The target was a phage baseplate plug family protein from Ruminococcus.

Target sequence: MRSRIEVDKNKMPYQFQIMLGGSIYSMEWQYNSTSRRFTCTLCDAQGMPLVYGEPLIYGNPLFAALSHGEILPPMEIMPLDESGETQEITWENFGETVFLTLDDEGESV

Starting minibinder sequence: MFRSTLFEGGELLSTMYLTPRALRRLLREAAVWMRIRRIRLPEGEPADLIDFRTRSGRAFEIVAVEQ

Predicted structure:
Amino acid sequence: MRSRIEVDKNKMPYQFQIMLGGSIYSMEWQYNSTSRRFTCTLCDAQGMPLVYGEPLIYGNPLFAALSHGEILPPMEIMPLDESGETQEITWENFGETVFLTLDDEGESV
Amino acid sequence: MFRSTLFEGGELLSTMYLTPRALRRLLREAAVWMRIRRIRLPEGEPADLIDFRTRSGRAFEIVAVEQ
């Protein structure tokens, strides 16, 4: 069982501040109904954009293609249904069965 | 699981659900002051709330939940 971040799809587009690995970040969440995709823009505590419009893809870690590990959250953040019953993200299942999970082994939350 | 809600100046910033391991780590690394209070949940049942502050003055409220 993994830790998870609560993201309220019904508030999108919105942003919130969160502590990850002892540092404050801002996540800005949007849903594009045409492409049927959730996206996250990640900012630092001062509002400086670190990652723009990262798409949420089932089973893929957010920000994985980026090599700036010291400024990015120090854990794997990944959308999963840990029951294994679904293997895709939809508007309907996000926050219901598919959650934004953390692999928090070996990091501080 | 523990529902962990982050506040600053009384404003809710975010909510996470933490494993027991993640909670212990958070408390060890961030808490400078902590207390446990008995509260009444919206459904009316009593629960223990862990309430702590960080060095920067941010506040966490943590309640055990079933998921």
């Amino acid at each position: 069982m993994r830790s998870r971040i609560e993201v309220d799809k019904n508030k999108m587009p919105y942003q919130f501040q969160i502590m990850l690995g002892g540092s404050i970040y801002s996540m800005e969440w949007q849903y594009n109904s045409t492409s049927r995709r959730f996206t996250c823009t990640l900012c630092d505590a001062q509002g400086m954009p670190l990652v723009y419009g990262e798409p949420l893809i089932y089973g893929n870690p957010l920000f994985a293609a980026l090599s700036h590990g010291e400024i990015l959250p120090p854990m794997e953040i990944m959308p999963l249904d840990e029951s294994g019953e679904t293997q895709e993200i939809t508007w309907e299942n996000f926050g219901e069965t598919v959650f934004l999970t953390l692999d928090d082994e070996g990091e501080s939350v | 699981m523990f529902r962990s809600t982050l506040f600053e100046g009384g404003e809710l910033l975010s909510t996470m659900y933490l494993t027991p391991r993640a909670l212990r780590r958070l408390l060890r690394e961030a808490a400078v002051w902590m207390r446990i209070r008995r509260i009444r949940l919206p459904e009316g049942e009593p629960a223990d709330l862990i309430d702590f502050r960080t060095r920067s003055g941010r506040a966490f409220e943590i309640v055990a939940v079933e998921q």

All structures and binding outcomes here were computational predictions, not laboratory measurements.

In the modelling, the binder substitutions L13H and Q67D appeared neutral for binding. His13, on the second strand, lay against target Gln17 as leucine had and added a hydrogen bond to its backbone, while binder position 67 remained marginal to the interface. Neither substitution was kept.

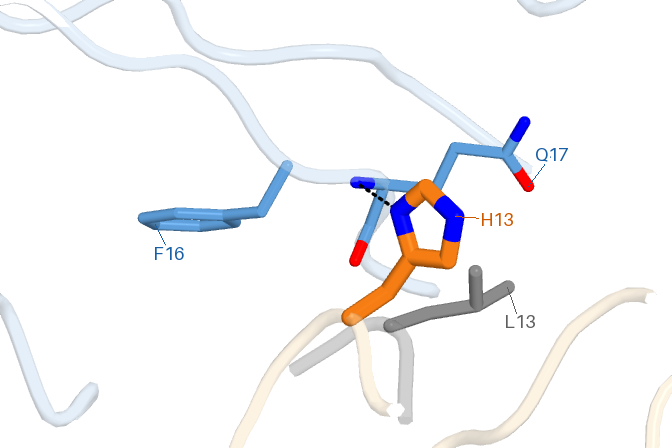
L13H beside target Phe16 and Gln17, with the old side chain gray, the new one orange and target residues blue. Dashes in these pictures mark polar contacts in a single prediction; a bond that most other predictions lack is treated as absent in the text.

Applied to this binder, T15I was predicted to be neutral and was not retained. Isoleucine lost threonine's side-chain hydrogen bond to target Glu6 but preserved the packing and the backbone-to-backbone bond. Strand pairing therefore seemed to matter more here than the hydroxyl.

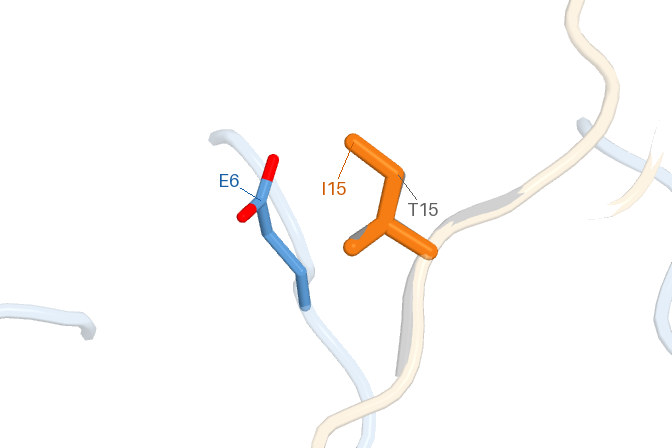
T15I beside target Glu6.

With M16F and R25M in place, predicted binding was far worse than for the parent sequence, the best design so far. On the binder's second strand, Met16 had nestled among target Ile5, Ile18, Leu20 and Leu102, while Arg25 in its helix had hydrogen-bonded to the backbone of target Glu107. The variant could not be placed reliably, so the cause stayed unresolved.

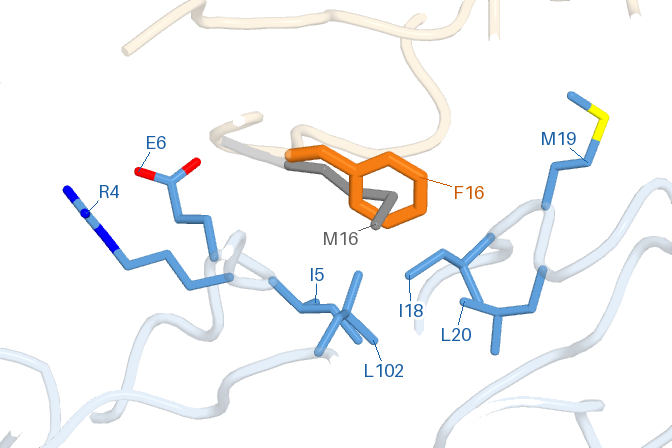
M16F with target Ile5, Ile18, Leu20 and Leu102.

By the calculations, M16N with A22K appeared to compromise binding severely, again leaving no trustworthy placement. Polar asparagine plausibly suited the hydrophobic patch around binder Met16 poorly. However, binder Ala22 had grazed target Ser3 and Asp104, and a long lysine there might also have interfered.

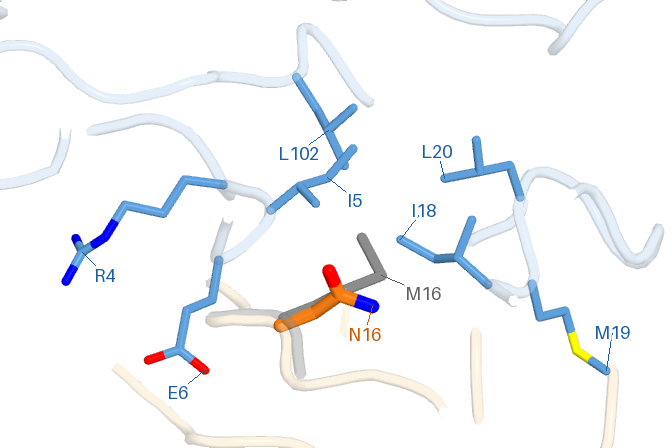
M16N, overlaid on the earlier design's pose, with target Ile5, Ile18, Leu20 and Leu102.

The pair R21E and F60H was predicted to be detrimental. His60, on the fifth strand, still met target Met19, though with a more polar ring. Glu21 in the helix lost arginine's faint contact with target Glu105, possibly through repulsion by that acidic tail. Binder Met16 also lost contact with target Ile5 and Leu102, and the variant was dropped.

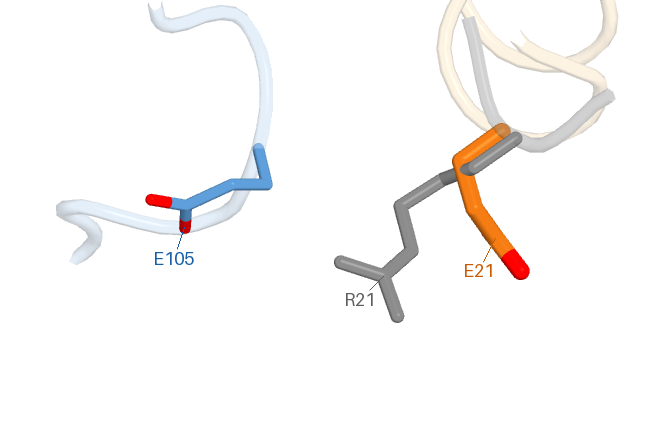
R21E near target Glu105.

With A30S in place, the target was predicted to be engaged better, and this variant became the parent sequence. Ala30 in the helix had made no consistent contact, and serine only brushed target Met19. So faint a contact did not explain the gain.

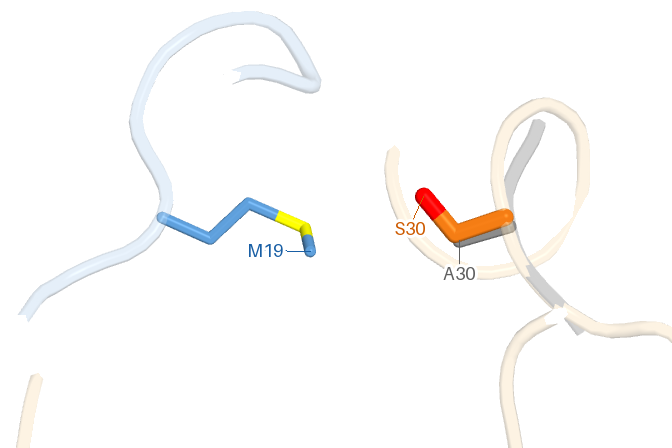
A30S near target Met19.

In the prediction, S14R appeared to compromise binding greatly. Ser14, on the second strand, had sat against target Phe16 and Ile18 and hydrogen-bonded to the Gln17 backbone. Arginine kept the packing but traded that bond for a salt bridge and a hydrogen bond with target Glu6. Binder Leu6 lost target Ile18 and binder Met16 lost target Leu102, suggesting that the added bulk disturbed the surrounding fit.

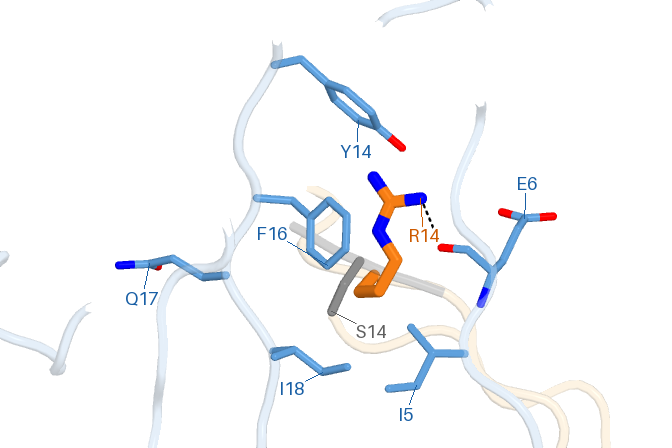
S14R with target Glu6, Phe16, Gln17 and Ile18.

Applied together, M16Y and F60W were predicted to be beneficial, and both were carried forward. Binder Tyr16 kept target Ile18, gave up methionine's other hydrophobic partners, reached target Val109 and hydrogen-bonded to the backbone of target Met19. Binder Trp60 retained target Met19 and also reached Val109. Tyrosine's combination of ring and hydroxyl may have suited a site offering both hydrophobic surface and exposed backbone, but neither substitution was tested alone.

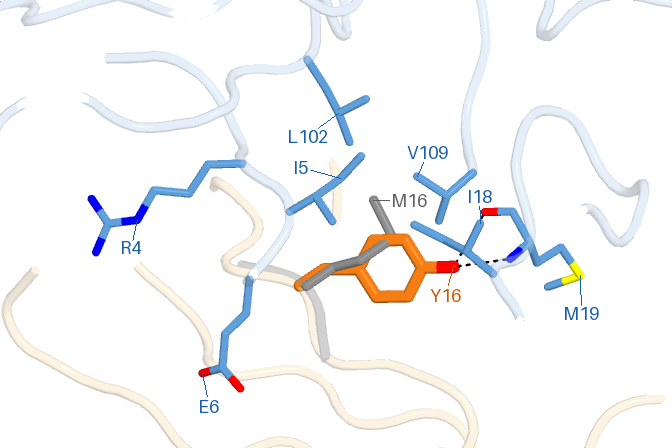
M16Y with target Ile18, Met19 and Val109.

With the reversion S30A in place, computed binding was far worse than for the parent sequence, so serine stayed. Binder Ser30 had held no stable target contact in this parent, and alanine merely skimmed target Met19. Elsewhere, contacts formed with target Gly21 and Gly22 but were lost with Arg2, Glu105 and Val109. Serine may have acted indirectly, by influencing how the helix sat.

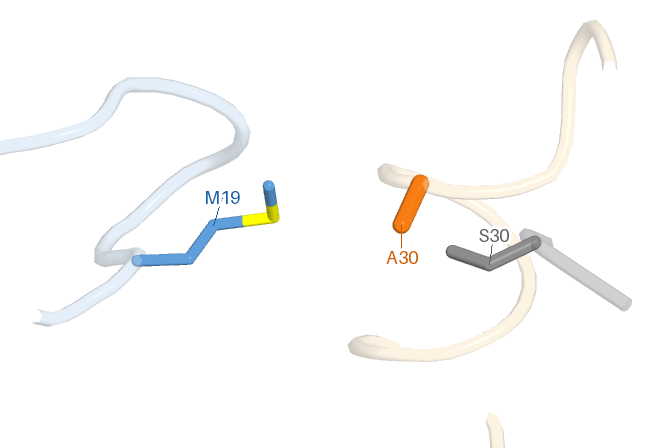
S30A near target Met19.

As modelled, M34Q with W60F appeared to boost binding, giving the next parent sequence. Binder Phe60 rested on target Met19 and Ile24, where tryptophan had touched Met19 and Val109. Position 34, on the third strand, made no lasting target contact with either side chain. Binder Arg21 gained packing and a backbone hydrogen bond at target Glu107. The improvement could not be assigned to either substitution.

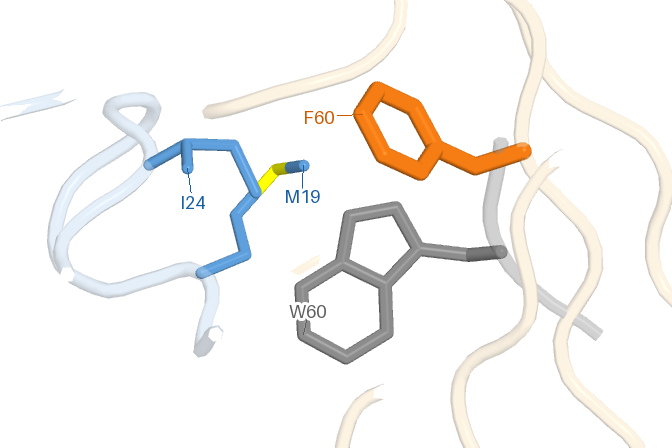
W60F, with the old binder overlaid on the new pose, beside target Met19 and Ile24.

Applied to this parent, Y16F and E29D were predicted to be detrimental. Binder Phe16 touched target Ile5, Ile18 and Leu102 but lacked the hydroxyl to bond with the Met19 backbone. Asp29 in the helix kept glutamate's contact with target Gly21. The lost bond seemed the likelier cause, although the shorter acid could have contributed.

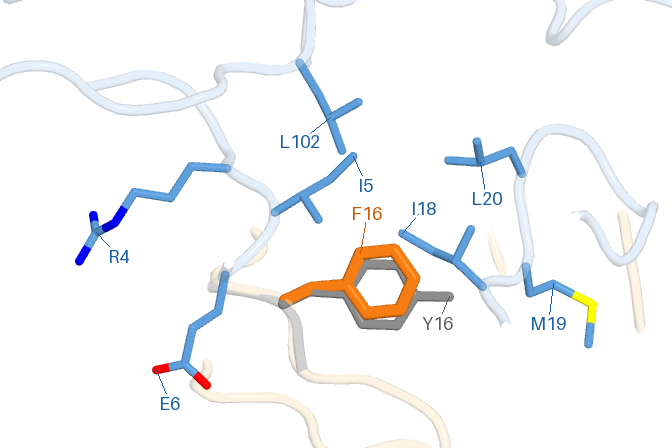
Y16F with target Ile5, Ile18, Met19 and Leu102.

With L6V and F60E in place, the target was predicted to be engaged less well than by the parent sequence. Val6, on the first strand, made firmer contact with target Met19, but binder Glu60 scarcely reached target Met19 and Ile24. A carboxylate was probably a poor replacement for an aromatic ring on that hydrophobic surface.

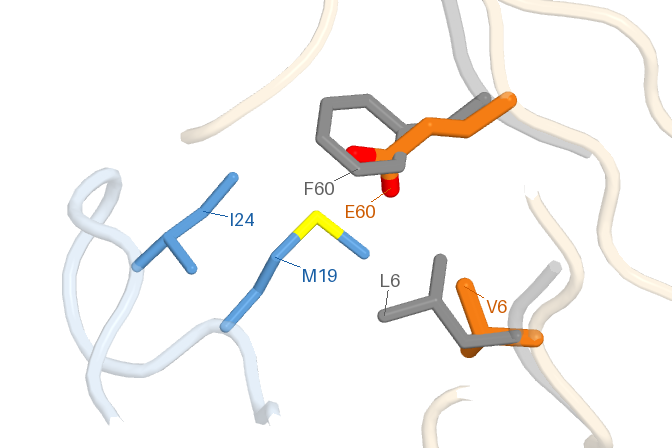
F60E and L6V beside target Met19 and Ile24.

By the calculations, Y16I with T54I appeared to weaken binding sharply. Binder Ile16 kept target Ile18 but lost the bond to the Met19 backbone, while Ile54, on the fourth strand, packed more closely on target Met19. The salt bridge from binder Arg3 to target Glu6 disappeared, as did binder Arg21's hold on target Glu107. Extra hydrophobic contact apparently did not compensate.

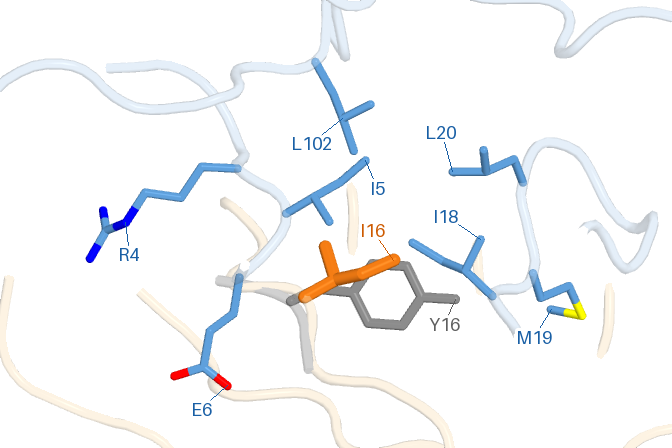
Y16I with target Ile5, Ile18, Met19 and Leu102.

The combination of L18I and S30T was predicted to be strongly detrimental. Binder Ile18 settled against target Ser3, and binder Thr30 touched target Gly22 as well as Met19, which serine had contacted in this parent. Meanwhile, binder Thr19 and Arg21 lost their bonds to target Asp104 and Glu107. Both new side chains branch close to the backbone, and either might have shifted the helix.

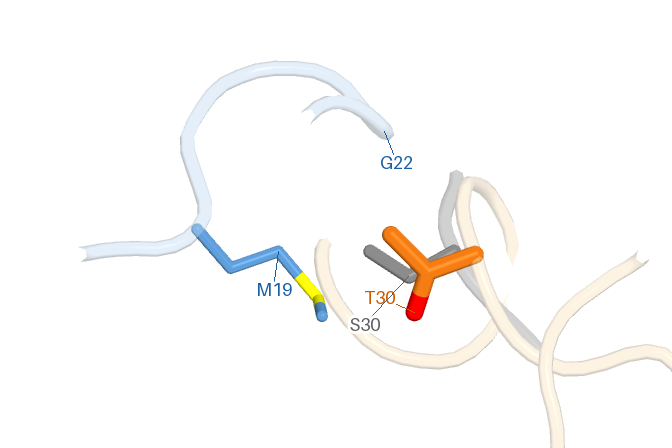
S30T beside target Met19 and Gly22.

With R21T in place, the target was predicted to be engaged about as well as by the parent sequence, which was retained. Threonine gave up arginine's contacts with target Glu107 and only grazed Glu105. Those contacts thus seemed dispensable, and their loss alone was unlikely to explain the earlier declines.

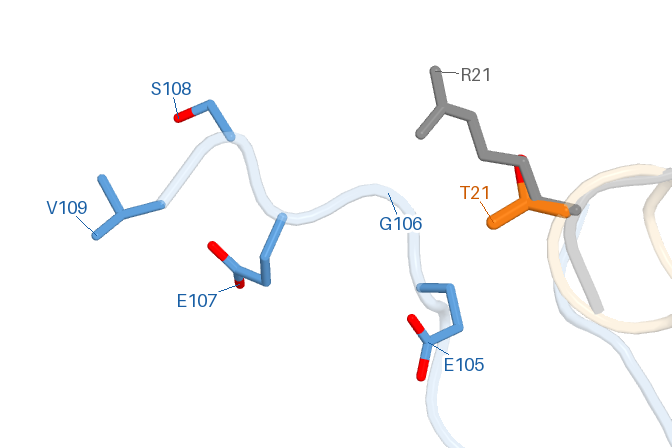
R21T near target Glu105 through Val109.

In the modelling, S30P with F52L appeared to compromise binding severely. Binder Ser30 and Phe52, the latter on the fourth strand, had both leaned on target Met19, and neither replacement maintained a target contact. Proline may have distorted the helix, or the smaller leucine may have left target Met19 less covered.

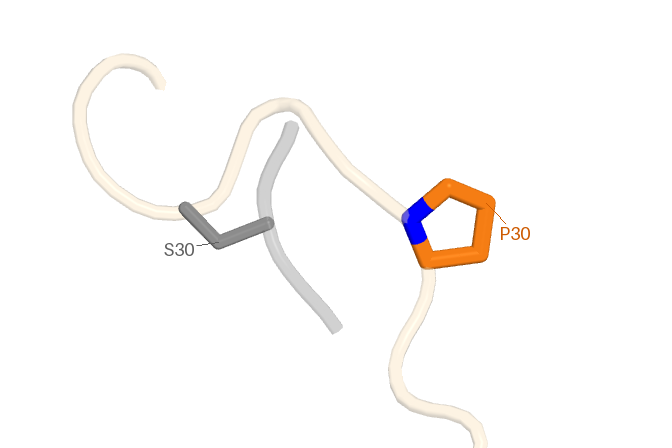
S30P, with the old binder overlaid on the new pose and no target residue near enough to draw.

The best design overall carried M16Y, A30S and M34Q, with position 60 back at phenylalanine. It was predicted to bind far better than the starting sequence, through a confidently modelled interface.

Final sequence: MFRSTLFEGGELLSTYYLTPRALRRLLRESAVWQRIRRIRLPEGEPADLIDFRTRSGRAFEIVAVEQ

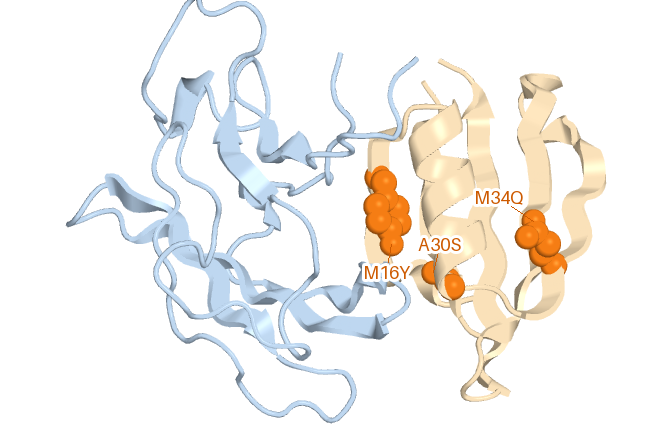
The final complex, with the target pale blue, the binder pale orange and side chains that differ from the start as orange spheres.

For this target, the predictions favored a binder strand pairing through positions 15 and 17 with the backbone of target Glu6 and Arg4. Along that strand, they favored a small serine at 14, against target Phe16 and Ile18, and tyrosine at 16, covering target Ile18 while bonding to the Met19 backbone. Around the side chain of target Met19, the best arrangement had phenylalanines at binder positions 52 and 60, the latter also reaching target Ile24. Serine over alanine at binder position 30 was the best-isolated preference, though its mechanism remained unclear.

Binder positions 13, 15 and 21 tolerated histidine, isoleucine and threonine, respectively. The predictions argued directly against arginine at 14. From paired substitutions only, they also cautioned against phenylalanine, asparagine or isoleucine at 16, threonine or proline at 30, leucine at 52, and histidine or glutamate at 60.